The target is YigI, a bacterial thioesterase that acts on medium- and long-chain acyl-CoA. The binder is a nanobody, numbered sequentially rather than by an antibody scheme.

Target sequence: MSLTDDFKWVMNAPFLKLLGLEAVGVESGKVVSRLTVREDHHQQNGYVHAGVVGTMADHTAGAASATVMAEGFMPLTIEFKVNLLRPAVGRALVCEAKVLKAGKAVTVAESEVFAEDDNGEHKLVAKATVTLAVVPRR

Starting nanobody: QVQLQESGGGLVQAGGSLRLSCAVSGIIGGLYVVYWYRQAPGKQRELVAIITVWGNTEYADSAKGRFTISRDNTKNTVYLQMDNLKPEDTAVYYCNAYYFLKRYWGQGTQVTVSS

Here is the predicted structure of the unmutated complex.
């Protein structure tokens, strides 16, 4: 199995390099991503900033959506809602995104974000629903 | 099937070097993170080094400056170069691949550093 050009393009965004967000699994309609927590990801109380969590949830959903879109189309986020369920504390964050509905014009996906501790154990810290437009890639 | 196979362990004199290898099979596209752990007799397993999908590295304090983790995606192999070895580095070394919400473990390779 090889990665599609559309998936690779979605995961090559400069902002993901800034955050250190990497794909660690892909299949049709499902993507797993991971980032190593750095000091500059933290908010003022030492938790990972909600912006980092939100970006992770949104982008991973976009990557999952790209795996079910026709060639030459890309996802653009219309909206997403993130519920922050626990303080994000750990050596890494991991996000699993799944497509819930792949419509002709709109895709709906769900993301779950977990914190990974030093033993590799995961604890759910956030859940998001993401609505994405299906648009031609130029 | 995802499988990990470590190699390169053995007996070495203090101050010497070893290169451990972790061959990863059953994962396409290089989208896995590899952790090296070690466990000495009577001690808990401890993290040694991590290399991510894009090649970013992290090291435990005990490994910094002496160990180098690297990867060759054309061979699906991750290496741990261990230099200036000390008797306290004696342990079974395990590689662990994280892929798609699962962790896969190798069988371990013994490293013994004599005085």
């Amino acid at each position: 199995m090889s990665l599609t050009d559309d998936f690779k393009w979605v995961m090559n965004a400069p902002f993901l390099k800034l955050l250190g967000l990497e794909a660690v699994g892909v299949e049709s309609g499902k993507v797993v991503s991971r980032l190593t927590v750095r000091e500059d990801h933290h908010q003022q109380n030492g938790y990972v900033h909600a912006g980092v969590v939100g970006t992770m949830a949104d982008h991973t959903a976009g990557a999952a959506s790209a795996t079910v879109m026709a060639e030459g189309f890309m996802p653009l986020t219309i909206e997403f809602k993130v519920n922050l369920l626990r303080p994000a504390v750990g050596r890494a964050l991991v996000c699993e995104a799944k497509v819930l509905k792949a419509g002709k014009a709109v895709t709906v996906a769900e993301s779950e974000v977990f914190a990974e501790d030093d033993n590799g154990e995961h604890k759910l810290v956030a859940k998001a629903t993401v609505t994405l437009a299906v648009v031609p890639r130029r | 099937q995802v499988q990990l196979q470590e190699s390169g362990g053995g007996l070495v004199q203090a101050g010497g070097s070893l290169r451990l290898s972790c061959a990863v099979s059953g994962i396409i596209g290089g989208l896995y993170v590899v952790y090296w752990y070690r466990q000495a007799p009577g001690k808990q397993r401890e993290l040694v080094a991590i290399i991510t999908v894009w090649g970013n590295t992290e090291y435990a304090d005990s490994a910094k400056g002496r160990f180098t983790i690297s990867r060759d995606n054309t061979k699906n192999t991750v290496y741990l170069q261990m230099d200036n070895l000390k008797p306290e580095d004696t342990a079974v070394y395990y590689c662990n691949a994280y892929y798609f919400l699962k962790r896969y473990w190798g069988q371990g390779t013994q490293v013994t550093v004599s005085s």

The site lies mostly on target strands, where valines V24, V26 and V32 sit among charged residues such as E22, R34, R91 and E116. All structures and binding effects here are computed, and none is measured. Each mutant is compared with its parent sequence, the best design so far.

## T52Y and F100I

Q: If you try T52Y with F100I, what binding outcome would you anticipate?

A: A large predicted decline, so the parent sequence stays. In the parent, CDR2's T52 hydrogen-bonds to target E22, while CDR3's F100 pairs backbones with target V24 and covers G25, V26, E27, K30 and V32. The mutant cannot be placed reliably. Tyrosine may crowd the first spot, or isoleucine underfill the second.

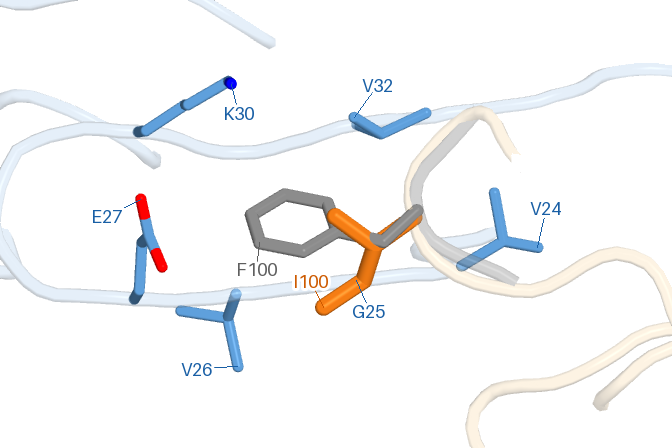
F100I, laid onto the parent's pose near target V24–E27, K30 and V32, with the old side chain gray, the new orange and target residues blue. In every panel, a dashed line is a polar contact in that particular model; some don't hold up in repeat predictions, and the text doesn't count them.

## W54G and E58D

Q: Do W54G and E58D, both in CDR2, raise, lower or preserve predicted binding?

A: They raise it greatly, and both carry forward. G54 gives up tryptophan's packing against target E22 but keeps the backbone hydrogen bond, suggesting the ring is dispensable. D58 loses a hydrogen bond to target T36, yet still touches it and retains the salt bridge to target R91, now with added packing. Framework Y37 also reaches target N119. Neither mutation can be credited alone.

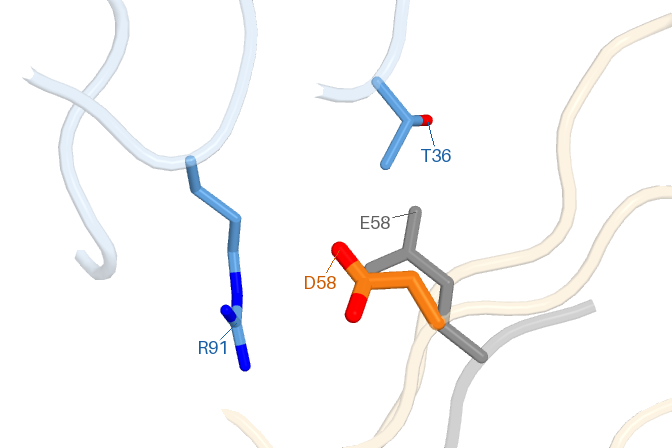
E58D beside target T36 and R91.

## Y99H and K102D

Q: Does the mutant with Y99H and K102D in CDR3 lose affinity?

A: No, it gains predicted affinity and becomes the parent sequence. Y99 rests against target G25, whereas H99 hydrogen-bonds to the backbone of target V24, possibly securing the loop. Binder Y98 adds a hydrogen bond to target H122. Neither residue at 102 makes steady contact, so its contribution is unclear.

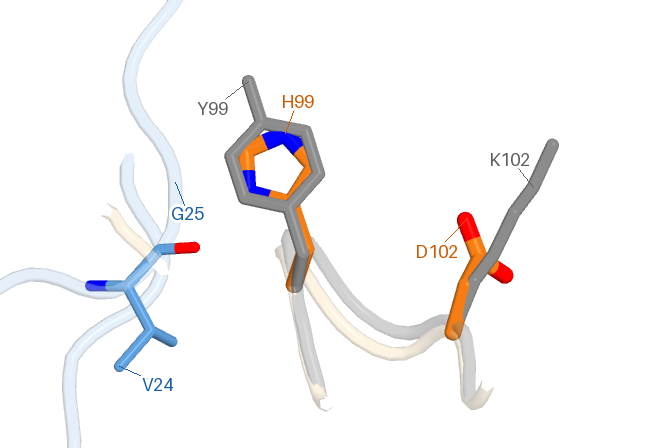
Y99H and K102D with target V24 and G25.

## G30H and V53P

Q: Might G30H with V53P be expected to bind more poorly?

A: No, binding should be similar, and the parent is retained. CDR1 position 30 has no steady contact either way. In CDR2, proline, which lacks a backbone NH, loses valine's hydrogen bond and packing with target E22 but still meets target V24. A new bond from binder N56 to E22 may compensate.

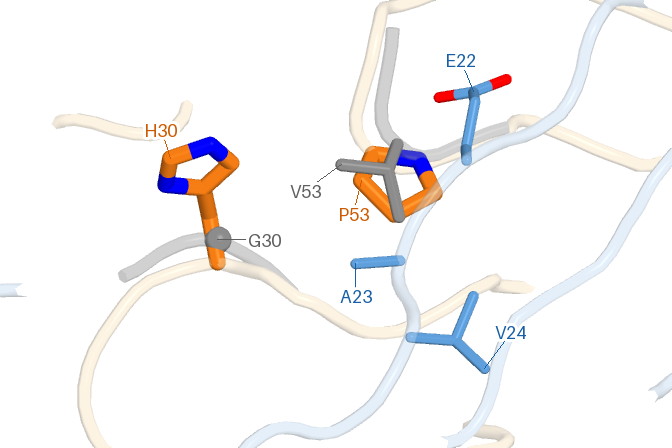
V53P and G30H with target E22, A23 and V24.

## L31E, Y98I and F100Y

Q: What would you anticipate from combining L31E, Y98I and F100Y?

A: A steep predicted decline, and none is kept. The parent's L31, in CDR1, touches target V24 and V26, Y98 meets target V24, V94 and H122, and F100 covers the patch around target G25. No dependable binding arrangement emerges for the mutant. A charge against valines is plausibly costly, but the mutations' effects cannot be separated.

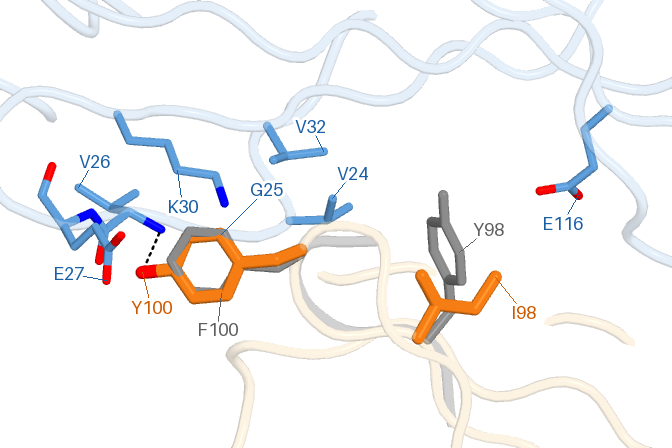
F100Y and Y98I with target V24–E27, K30, V32 and E116.

## V53L and R103K

Q: Do V53L and R103K raise, lower or preserve binding?

A: They lower it sharply in the prediction and are dropped. L53 touches target E22 but loses the backbone bond there and the contact with target V24. In CDR3, K103 still bonds to target G120's backbone but lacks arginine's salt bridge to target E116. Arginine's longer, forked side chain may be what reaches both.

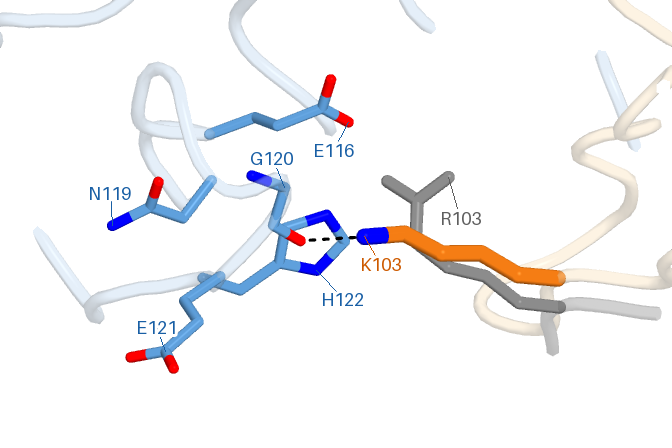
R103K near target E116 and N119–H122.

## I50Y and V53Y

Q: Does the CDR2 mutant with I50Y and V53Y lose affinity?

A: Yes, predicted affinity falls a long way, so the parent stands. Position 50 trades glancing contact with target R34 and R91 for a brush with T36. Y53 only grazes target L3 and E22, losing valine's backbone bond and packing. Binder Y59 also loses its backbone bond to target R91, suggesting that the bulky rings displace CDR2.

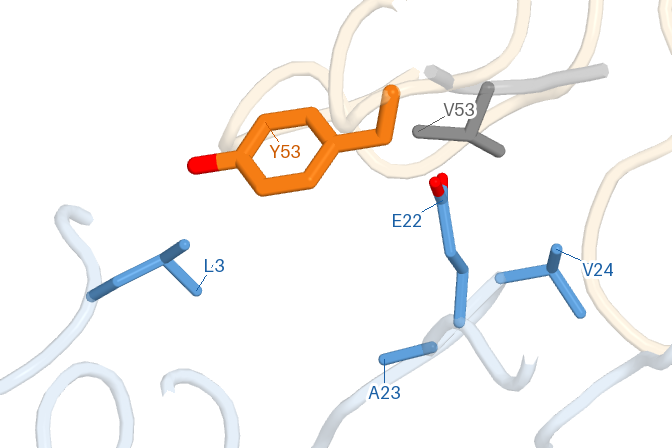
V53Y with target L3 and E22–V24.

## Y59F and R103Y

Q: Might Y59F with R103Y be expected to bind more poorly?

A: Yes, poorer binding is expected, and neither is adopted. In CDR2, F59 loses the bond to target R91; since that bond uses the binder's backbone, the missing hydroxyl does not directly explain it. Y103 hydrogen-bonds to target R91 and E116, but neutral tyrosine cannot reproduce arginine's salt bridge, which may matter more.

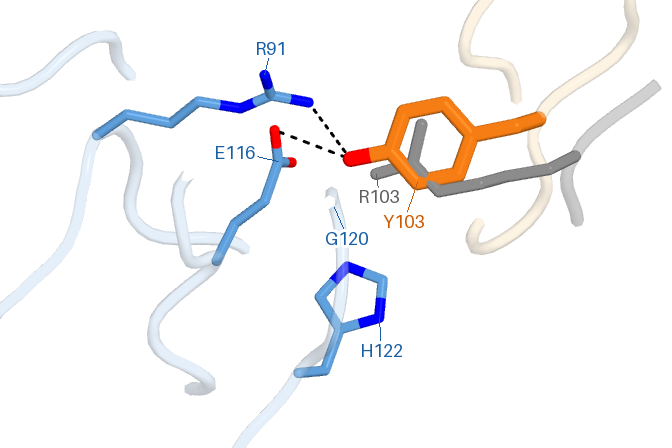
R103Y among target R91, E116, G120 and H122.

## L31Y and V33G

Q: If you try L31Y and V33G in CDR1, what would you anticipate?

A: A large predicted decline, leaving the parent in place. Y31 swaps leucine's packing against target V24 and V26 for contact with target L3, and G33 loses valine's contact with target R34. Both form new backbone bonds, but the nanobody shifts and its Y35 loses hydrogen bonds to target R34 and E116. The original side chains may help seat it.

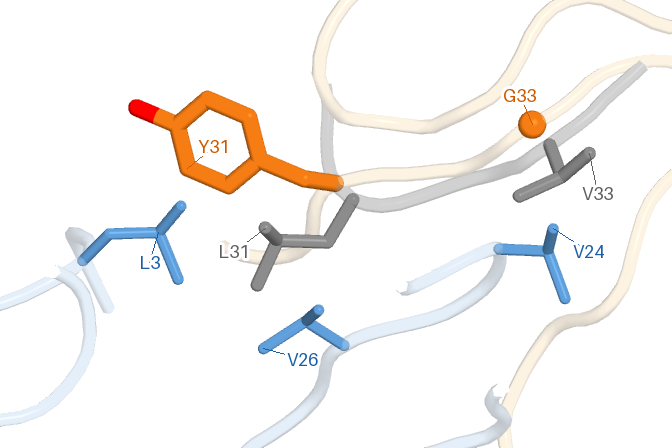
L31Y and V33G near target L3, V24 and V26, with the old binder laid onto the new pose.

## V53K, F100R and L101S

Q: Do V53K, F100R and L101S raise, lower or preserve predicted binding?

A: They lower it greatly and are discarded. The nanobody moves, and K53 makes no steady contact. R100 touches target E27 and pairs backbones with V26, but loses most of phenylalanine's coverage. In CDR3, S101 leaves target V32 and E96 for E27 and K30. Polar side chains seem to be poor substitutes against the target's valines.

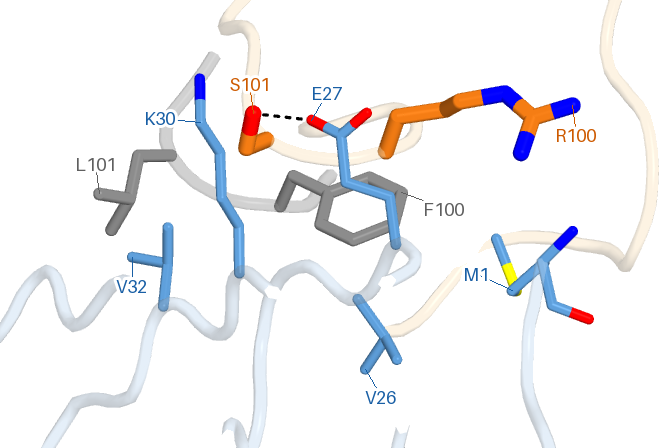
F100R and L101S near target M1, V26, E27, K30 and V32, with the old binder laid onto the new pose.

## V53P, N56I and Y98L

Q: Does the mutant with V53P, N56I and Y98L lose affinity?

A: No, predicted affinity rises, and all three enter the parent sequence. P53 again keeps only target V24. In CDR2, I56 skims target G20, E22 and T36, where asparagine skims just E22. L98 retains packing with target H122 but gives up tyrosine's other contacts. Binder L31 gains contact with target A23, and binder D58 regains packing with target R91. These small changes do not clearly explain the gain.

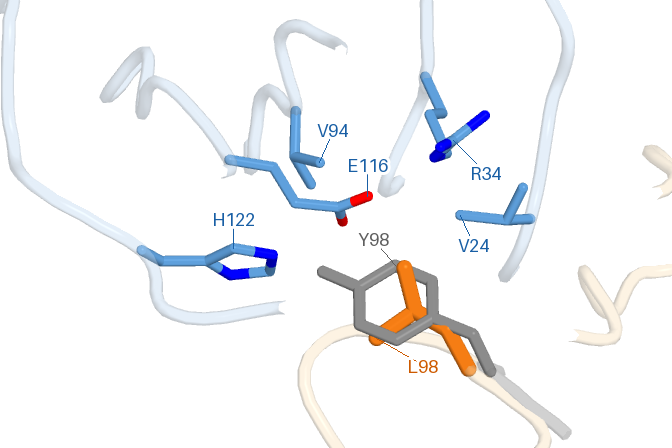
Y98L with target V24, R34, V94, E116 and H122.

## I56V, Y59S and L98D

Q: Might I56V, Y59S and L98D together be expected to weaken binding?

A: Yes, weaker binding is expected, so the parent remains. V56 no longer reaches target G20, while S59 keeps the backbone bond to target R91. D98 hardly meets target H122, and binder H99 and F100 lose their bonds to target V24. An acid near target E116 may unsettle CDR3.

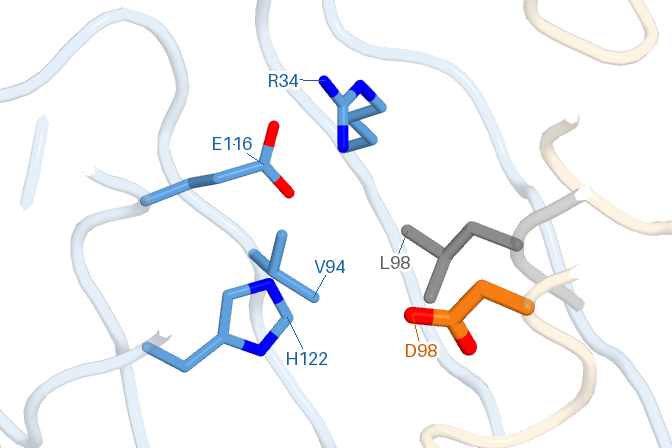
L98D with target R34, V94, E116 and H122.

## L31Y, G54S and D58Y

Q: What would you anticipate from L31Y, G54S and D58Y?

A: A large predicted decline, and none carries forward. Y31 preserves leucine's contacts with target A23, V24 and V26, and S54 adds a hydrogen bond to target E22. However, Y58 loses target T36 and the salt bridge to R91, and binder Y59's bond to R91 goes too. Losing the charge pair is a plausible cause, though it is not isolated.

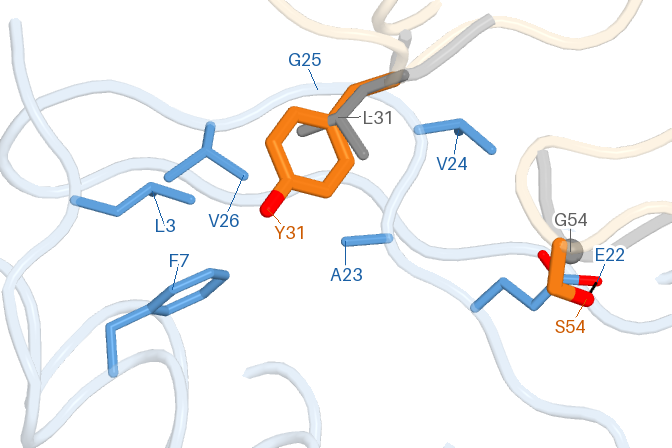
L31Y and G54S with target L3, F7 and E22–V26.

## Y59L and L101F

Q: Do Y59L and L101F raise, lower or preserve binding?

A: They roughly preserve predicted binding, and the parent is kept. L59 maintains the backbone bond to target R91. F101 extends leucine's contacts with target V32 and E96 to V94, F114 and H122. The larger ring apparently fits, but brings no net benefit in this pairing.

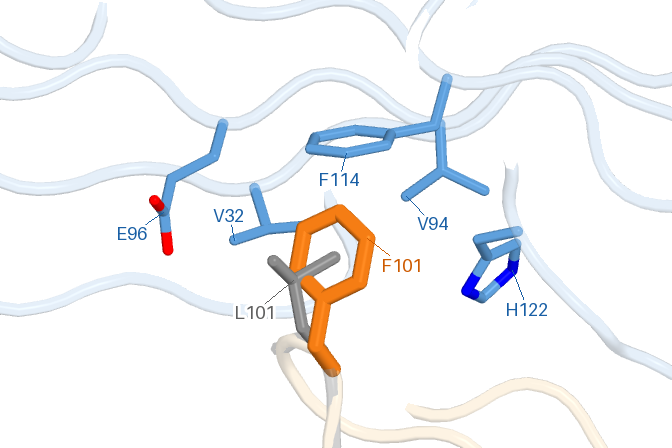
L101F among target V32, V94, E96, F114 and H122.

## V33D and F100Y

Q: Does the mutant with V33D and F100Y lose affinity?

A: Yes, it loses predicted affinity and is set aside. D33 adds a salt bridge to its contact with target R34. Y100 gains hydrogen bonds to target E27 and V26's backbone but loses packing with V26. Meanwhile, binder D58 loses packing with target T36 and R91, and binder Y59 loses its bond to R91. The new polar contacts may not repay those losses and the cost of shedding water.

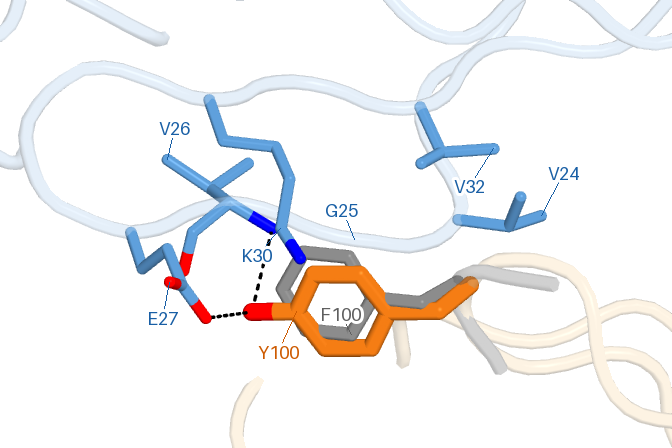
F100Y against target V24–E27, K30 and V32.

## What the target favors

The best design carries V53P, W54G, N56I, E58D, Y98L, Y99H and K102D. It is predicted to bind far better than the start, with a confidently modelled interface.

Final nanobody: QVQLQESGGGLVQAGGSLRLSCAVSGIIGGLYVVYWYRQAPGKQRELVAIITPGGITDYADSAKGRFTISRDNTKNTVYLQMDNLKPEDTAVYYCNALHFLDRYWGQGTQVTVSS

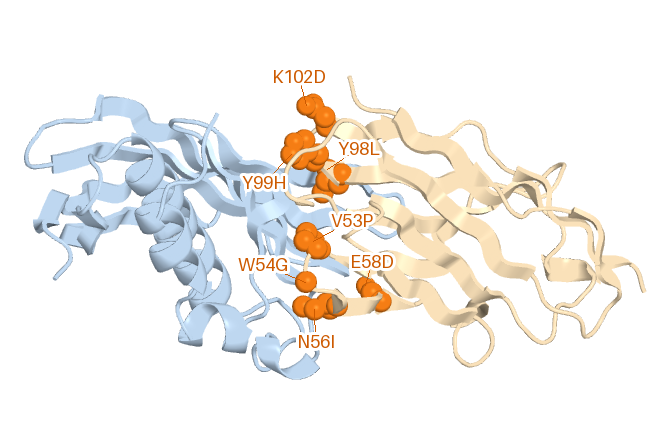
The final complex, with the target pale blue, the binder pale orange and side chains that differ from the start as orange spheres.

The predictions favor hydrophobic cover for the target's valines: binder L31 over V24 and V26, F100 across G25–E27, K30 and V32, and leucine or phenylalanine at 101. Binder H99 and F100 also hydrogen-bond to target V24's backbone, and L98 rests against target H122.

Around that patch, they favor an acid at binder 58 for target R91, arginine at binder 103 for target E116, and binder Y35 bonding to target R34 and E116. Near target E22, compact binder residues suit best: T52, P53 and G54.

Although these mutations are tested only in combination, the predictions argue against leucine, tyrosine or lysine at binder 53, acids at 31, 33 or 98, and replacing L31, F100 or R103. Extra hydrogen bonds are no guarantee of better predicted binding when existing packing or salt bridges are lost.